Substitutions in a minibinder against a Limnobacter acetyltransferase

The target, ribosomal protein S18-alanine N-acetyltransferase from Limnobacter: MSIFSIKAMTEADLAAVAEVEQVIYEFPWTERNFGDSLRAGYDAHCMWIDHQLAAYLVMMRVVDEYHLLNLSVRADLQGHGYGRHLLQWGIGRAKGAGMDGMLLEVRPSNVAAKTLYETEGFKLIGVRKNYYPAREGREDALVLFKRFQDMGM

The starting minibinder, 89 residues long: RYRSRVRVRRDGDSKVADLILPFRPYPDADDDDDGHFIIVLYKARVRRDKDGTLRVKLRPIDDYDLDDEDDIDFLRFQAKRLARRLLAR

In silico complex, binder last:
């Protein structure tokens, strides 16, 4: 894993973020979606390697937890631990903000992401039926939650 | 800017939490509305009755029509989950 830096996402980054997003997903967020996230005050960050965008995440605070809305790694950098590192960084940030946990949604068919979240201690707490668009119909969203506080040993 | 607003109060023998709750719509792929949202907001009022039962009333803040029962049930589930600690004490 190469040397990287993590910095707040800015308006100047949005074109690069949208370009990476478009390559990764069949149903990507738009540049406007990322812009709206910044203007709404959501917690968005970019990972940079050699002055090039490598990964990014968008999180929002909901009551006493963070919701991870987007976690993405540039296609050619996937499978090298950058997603896990950025997720761990986001969890640390949520803990530092005094949050009790993190919630996210993931496609059952996204086996790599699902495995990442499960190994990071996210557990299934619900299902959104037919939430995600798919090429043939729609796909459920698995709702996963990681609680930060341990009630006992 | 979205701010996690929470208000807890008593109403007789009941406790009530008022939340602003995000809902993440995902429109159909053939939807021609370029203004689709990644987040819309709902007011959720969660009341804990004497027997511990949680009841939820939802009201949209944004101009997004939510008429899918699975989506409504998910919002109620989230409202209850998020309010549980606030109402338990």
């Amino acid at each position: 894993m190469s040397i990287f830096s993590i910095k707040a996402m800015t308006e100047a980054d949005l074109a690069a973020v949208a370009e990476v997003e478009q390559v990764i997903y069949e149903f990507p967020w738009t540049e406007r979606n990322f812009g709206d996230s910044l203007r709404a005050g959501y917690d968005a960050h970019c990972m940079w390697i050699d002055h090039q965008l490598a990964a990014y995440l968008v999180m929002m605070r909901v009551v006493d937890e963070y919701h991870l809305l987007n976690l993405s790694v540039r296609a050619d950098l996937q499978g090298h631990g950058y997603g896990r590192h950025l997720l761990q960084w986001g969890i640390g940030r949520a803990k530092g903000a005094g949050m009790d946990g993190m919630l996210l949604e993931v496609r059952p068919s996204n086996v790599a992401a699902k495995t990442l979240y499960e190994t990071e201690g996210f557990k299934l707490i619900g299902v959104r039926k037919n939430y995600y668009p798919a090429r043939e119909g729609r796909e459920d969203a698995l709702v996963l939650f990681k609680r930060f506080q341990d009630m006992g040993m | 800017r979205y701010r996690s607003r929470v208000r807890v109060r008593r109403d007789g023998d009941s406790k009530v939490a008022d939340l602003i709750l995000p809902f993440r719509p995902y429109p159909d792929a053939d939807d021609d509305d370029d203004g689709h949202f990644i987040i819309v907001l709902y007011k959720a009022r969660v009341r804990r009755d004497k027997d511990g039962t949680l009841r939820v009333k939802l009201r949209p803040i944004d101009d997004y029509d939510l008429d899918d029962e699975d989506d409504i049930d998910f919002l109620r589930f989230q409202a209850k989950r998020l309010a549980r600690r606030l109402l338990a004490r």

The site centred on a hydrophobic stretch of the target's sheet and adjoining loops, made of Y42, M60, V62, V63 and L69. Acidic D64, E65, D100 and E105 lay around it, along with a strand surface bearing I125, R128 and V143, a loop carrying Y131, P133 and R138, and a patch around W29 and N33. The binder covered these with its N-terminal segment, its second strand, a long loop and a helix.

All structures and outcomes here were computed, and none was measured. Each mutant was built on and compared with the best design so far, the incumbent. Substitutions always refer to the binder.

1. The predicted outcome of P22K was a large loss of binding. In the incumbent, this second-strand proline rested against the target's M60 and V62. The mutant could not be placed reliably, so its contacts are unknown, but a long, charged side chain probably suited that hydrophobic surface poorly. The starting design stayed.

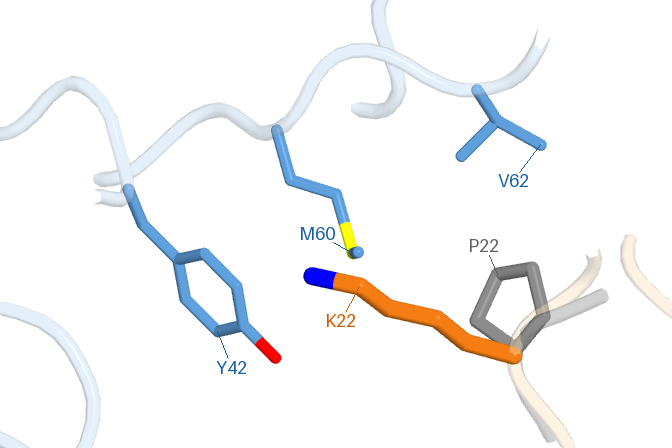
P22K near target Y42, M60 and V62, with the old side chain in gray, the new one in orange and target residues in blue. In every panel, a dashed line is a polar contact in that particular model; the text counts only contacts that most of the models share.

2. Adding R1M+L19R+D28N was predicted to weaken binding, and the mutant was dropped. Position 1 moved from grazing target R39, A40 and G41 to grazing R61, while strand position 19 stayed at the fringe of target V63. In the long loop, neutral N28 gave up the salt bridge to target R138. The loop gained contacts with target R32 and N33 but lost backbone hydrogen bonds to Y131 and R138. No one substitution could be blamed.

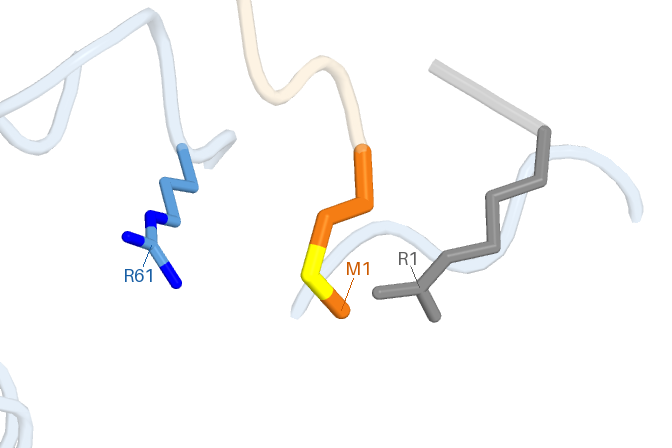
R1M beside target R61.

3. Against the target, the A29K mutant was predicted to perform on par with the incumbent. The loop alanine had no lasting contact, and the lysine only brushed target F27, so the position seemed too peripheral to matter much. The substitution was not kept.

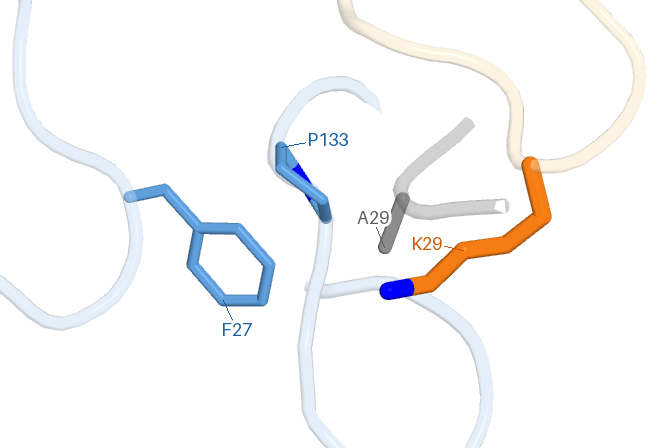
A29K with target F27 and P133.

4. With Y2E+I38P+L82A, the modelled interaction was undermined. Binder Y2 had lain against target Y42 and M60 with a backbone hydrogen bond to A40, and binder I38 against target W29 and N33. Neither replacement held a contact. On the helix, A82 scarcely reached target V63, where leucine had covered V63 and E65. Lost packing probably outweighed small gains elsewhere, and the incumbent stood.

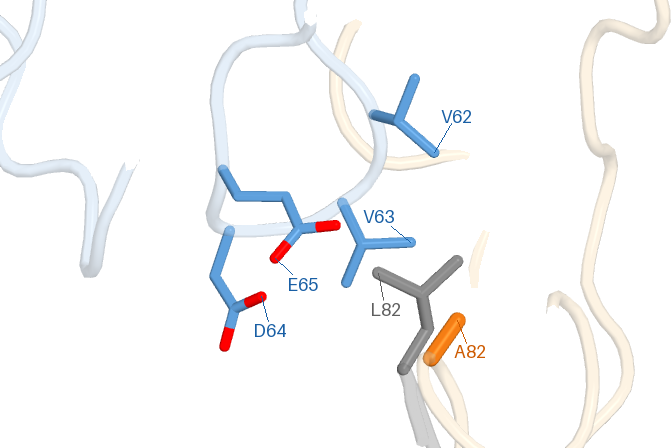
L82A with target V62, V63, D64 and E65.

5. The computed outcome of R1L+Y2M+P22F was a loss of binding. L1 settled against target A40, but M2 only skimmed A40 and Y42, and F22 did not keep the proline's hold on target M60 and V62. Hydrophobicity alone may not have sufficed at position 22, although the accompanying substitutions clouded that reading. None was retained.

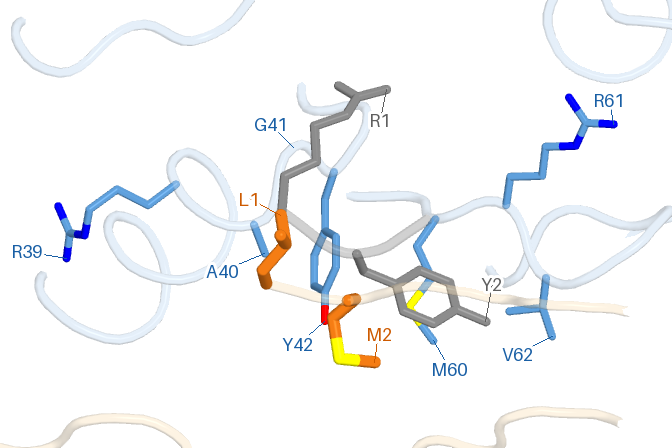
Y2M and R1L near target A40, G41, Y42 and M60.

6. Adding Y2W+P22I+R81Y was expected to make binding much weaker, and the mutant was discarded. No dependable complex emerged to explain why. The set changed binder residues lying on target M60 and removed the charge by which R81, on the helix, paired with target E65. Either could have contributed.

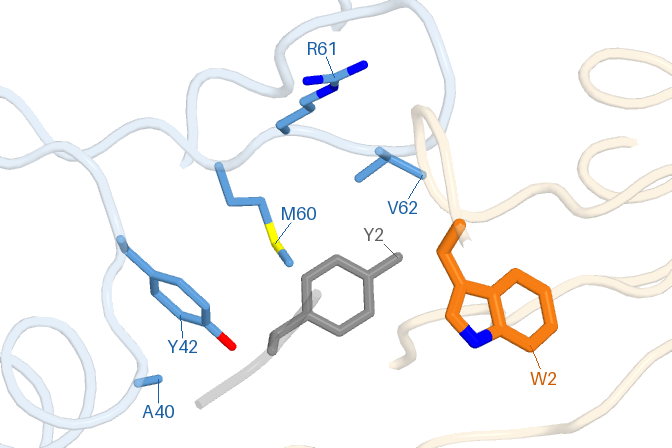
Y2W with target A40, Y42, M60, R61 and V62.

7. The L19Y+R81Q+R85A mutant performed far worse than the incumbent in the prediction and was set aside. Its placement was uncertain. Binder L19 had been marginal, whereas R81 had formed a salt bridge with target E65, and R85 with target D64 and D100. Stripping positive charge from the helix opposite this acidic patch was a plausible cause.

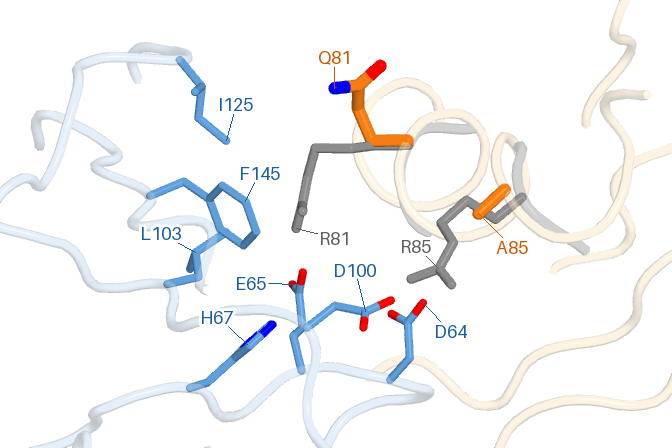
R81Q and R85A with target D64, E65, D100 and I125.

8. With Y2R, the predicted strength of the interaction was essentially undisturbed. The arginine kept none of the tyrosine's contacts with target A40, Y42 and M60, and binder Y26 and D28 lost their bonds to target R138. Those contacts were apparently dispensable in this background. With nothing gained, the incumbent remained.

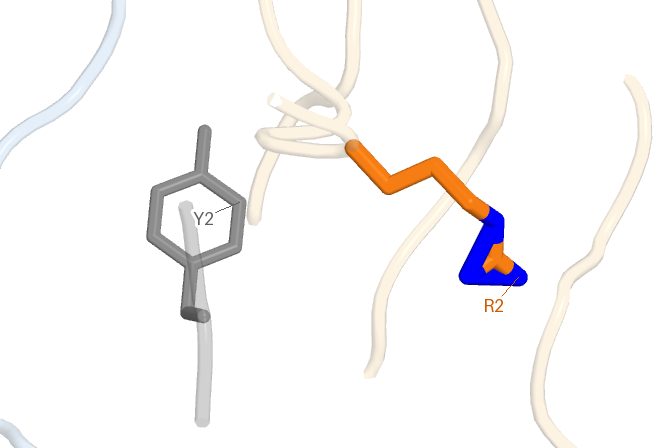
Y2R, with no target residue close enough to be drawn.

9. The predicted outcome of S4D+F74L+R85K was a large loss of binding. Binder S4 had touched target R61 and hydrogen-bonded to the backbone of V63, and aspartate did neither. On the helix, L74 still met target R128 and V143, while K85 paired with target D100 but no longer D64. A looser grip around target V63 and D64 may have been responsible, though no substitution was isolated. The set was rejected.

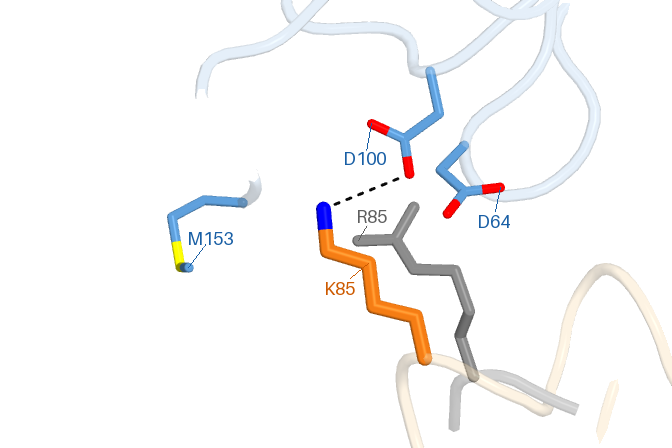
R85K with target D64, D100 and M153.

10. Adding Y2F+R81N+L82I was predicted to make binding weaker. F2 merely grazed target A40. The short, neutral N81 lost the salt bridge to target E65 and most of its contact with I125, and I82 kept target V63 but not E65. Binder R85 picked up target E65, apparently without making up the difference, and the loop's bonds to target R138 disappeared. The incumbent held.

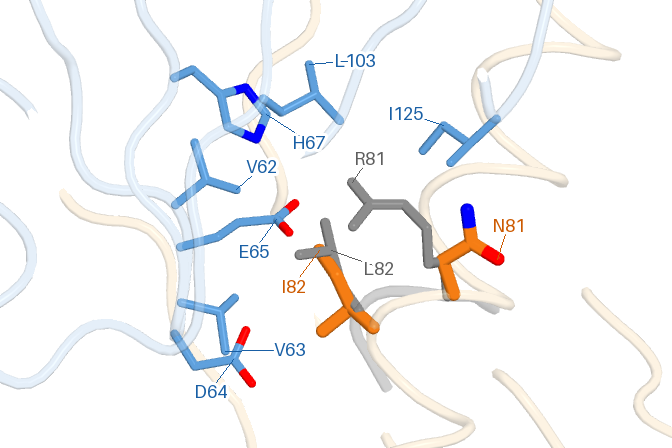
L82I and R81N with target V63, E65 and I125.

11. Against the target, the Y2V+P22I+L82F mutant was computed to perform far worse than the incumbent and was not kept. It gave no trustworthy arrangement from which to read contacts. The original residues had together covered target Y42, M60, V62, V63 and E65, and once again a poor result accompanied replacement of binder P22.

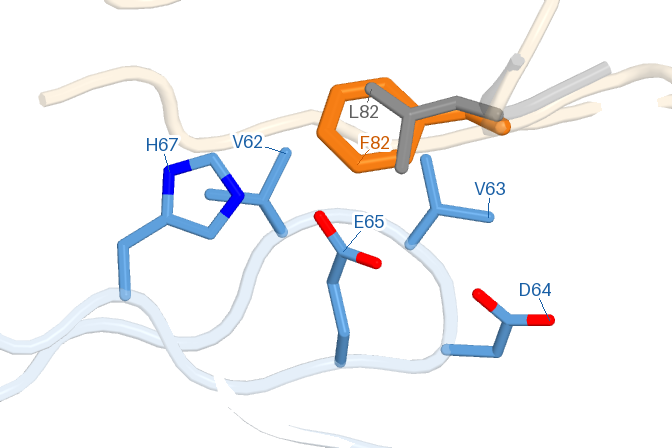
L82F beside target V62, V63, E65 and H67.

12. With I38V, the modelled interaction was undisturbed. Valine lay against target W29 and N33 as isoleucine had, suggesting that a smaller branched hydrophobic residue served this loop position equally well. Isoleucine stayed.

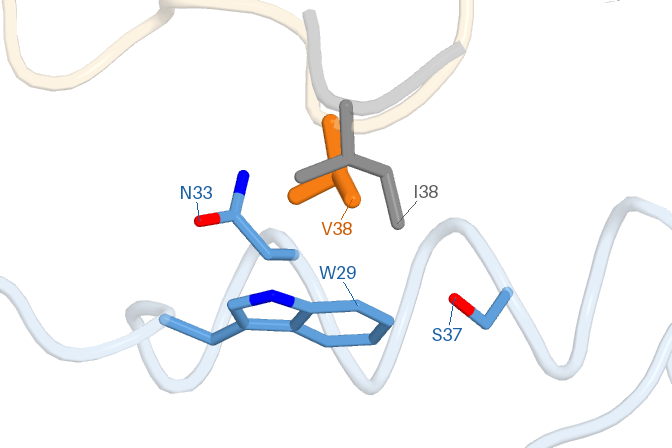
I38V with target W29, N33 and S37.

13. The predicted outcome of R24A+R85P+L86Y was no real change in binding. In the loop, A24 kept a backbone hydrogen bond to target R128 but lost the arginine's salt bridge to E105 and its contacts with L69 and Y131. P85, an awkward residue for a helix, gave up target D64 and D100, and binder D71 lost its salt bridge to target R128. New hydrogen bonds may have compensated: Y86 reached target D64, and binder G35 and H36 reached target N33 and D36. The set was not adopted.

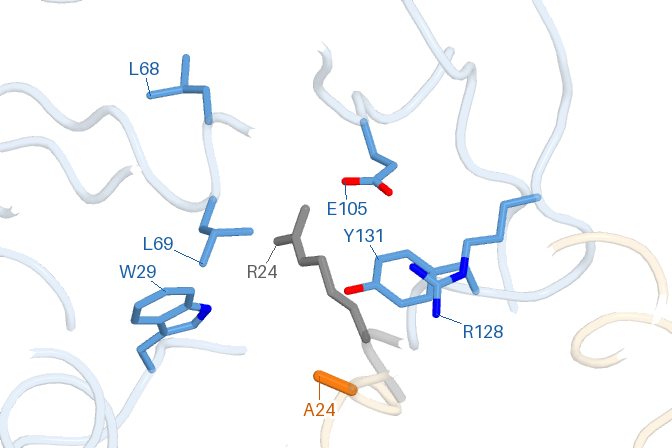
R24A with target L69, E105, R128 and Y131.

14. Adding D28T was predicted to make binding tighter, and this mutant became the incumbent. Threonine lost the salt bridge to target R138 and made no persistent contact itself. Elsewhere, binder G35 and F37 gained backbone hydrogen bonds to target N33 and D36, and Y2 reached target V62, while contacts with target V63, Y131 and R138 were lost. The benefit was probably indirect, through a resettling of the loop. D28N had also removed this charge, in a losing combination, so neutralization could not be assumed to be the whole explanation.

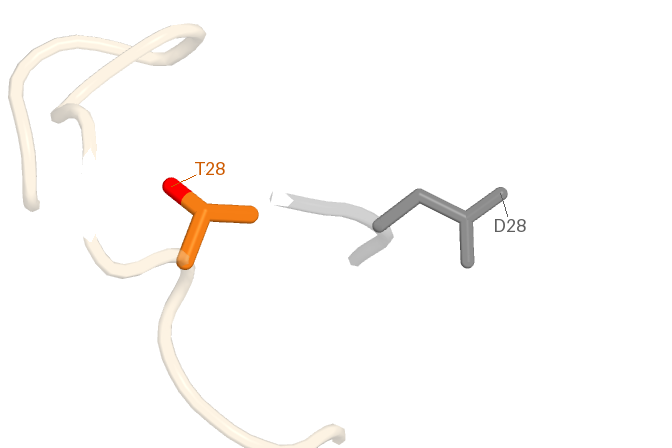
D28T, with no target residue near enough to be shown.

15. The R24K mutant was predicted to perform worse than the new incumbent. The arginine had lain against target L69 with a backbone hydrogen bond to R128. Lysine kept that bond and added hydrogen bonds to target L69 and Y131, but lost the packing. Binder F37 also let go of target W29 and D36, as I38 returned to target W29 and N33. The substitution may have partly undone the new loop arrangement, and arginine was retained.

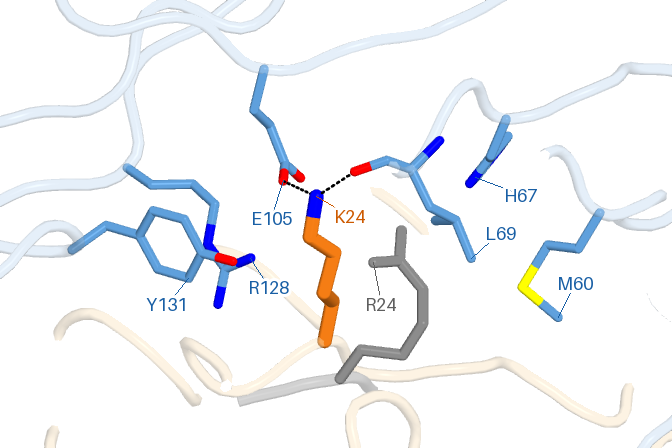
R24K with target M60, L69, E105, R128 and Y131.

16. With Y2R, now on the D28T background, the computed interaction was undermined. Tyrosine had rested on target M60 and V62, and arginine found no stable partner. Binder S4 also lost its hydrogen bond to target V63, and the long loop lost contacts with target R32 and W29. The same substitution had been neutral earlier, so the tyrosine's worth seemed to depend on its surroundings. The incumbent was unchanged.

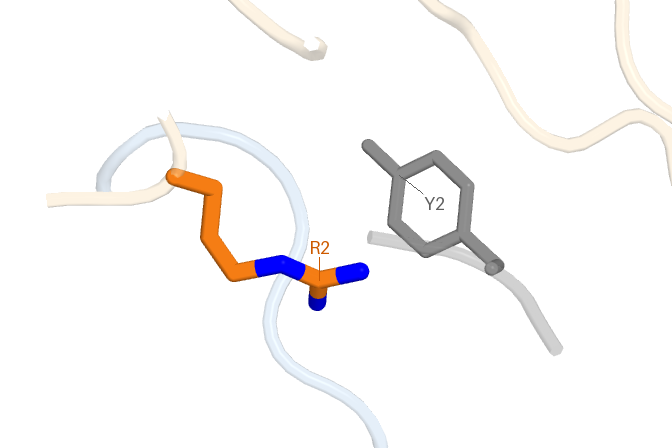
Y2R, with no target residue within drawing range.

17. The predicted outcome of L82F was no real change in binding. The ring kept the leucine's contacts with target V63 and E65 and added V62, so there was room for it but no evident reward. This suggested that the other substitutions had driven the loss in mutant 11, although the background differed. Leucine stayed.

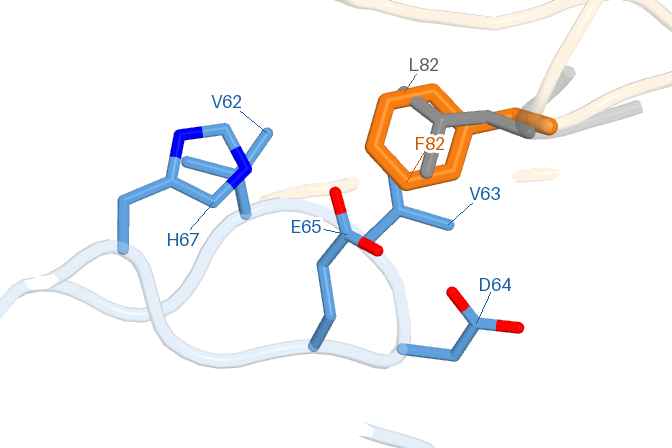
L82F with target V62, V63, D64 and E65.

18. Adding Y2R+Y26R+D70N was predicted to make binding tighter, and all three were carried forward. The binder shifted, leaving R2 against target A40 and drawing S4 and V6 onto target V63, with S4 also meeting V62. Y26 had hydrogen-bonded to the backbone of target F27 and lain along Y131, Y132 and P133, whereas R26 lay against target Y131 and R138, despite the like charge of the latter. On the helix, N70 retained only a glancing contact with target K129. These local changes did not explain the gain. The new seating may have, but no single substitution could be credited.

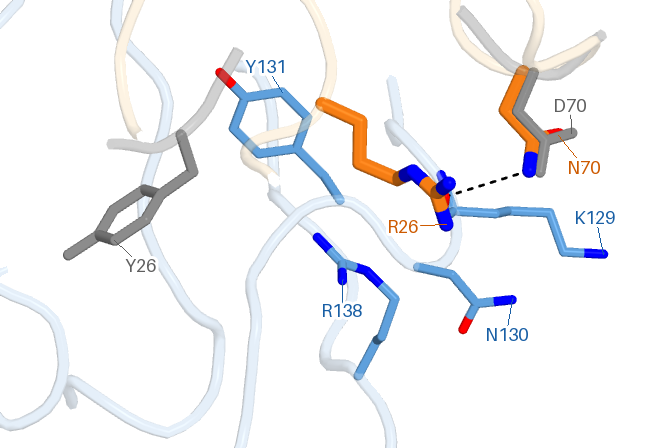
Y26R and D70N with target K129, N130, Y131 and R138.

The best design overall carried Y2R+Y26R+D28T+D70N and was predicted to bind far better than the start, with a confidently modelled interface.

Its sequence: RRRSRVRVRRDGDSKVADLILPFRPRPTADDDDDGHFIIVLYKARVRRDKDGTLRVKLRPIDDYDLDDENDIDFLRFQAKRLARRLLAR

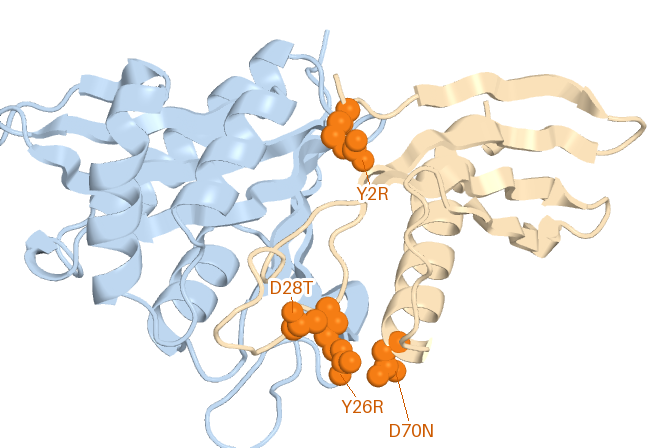
The whole final complex, with the target in pale blue, the binder in pale orange and the side chains that differ from the start as orange spheres.

The predictions favored a compact nonpolar contact with target M60 and V62, supplied by binder P22, with I39 nearby on target Y42 and M60. Every mutant that replaced the proline lost ground, though only lysine was tested alone. On the helix, they favored R81 opposite target E65 and a sizeable hydrophobic residue, leucine or phenylalanine, at position 82 against target V63. A small hydrogen-bonding residue, S4, suited the backbone of that same valine. The evidence for R81 and S4 came only from combinations. Binder D71, F23, F74 and F77 covered target R128, V143 and I125 with an acid and aromatic rings, but were never tested singly.

In the long loop, the predictions preferred threonine to aspartate at 28 and arginine to lysine at 24, and they tolerated K29 and V38. Position 2 depended on context. They argued against putting lysine at 22, removing the helix's positive charges opposite the acidic patch together, or giving up several packing residues at once. They did not favor preserving every salt bridge, since the one from binder D28 to target R138 was lost in a mutant with better predicted binding.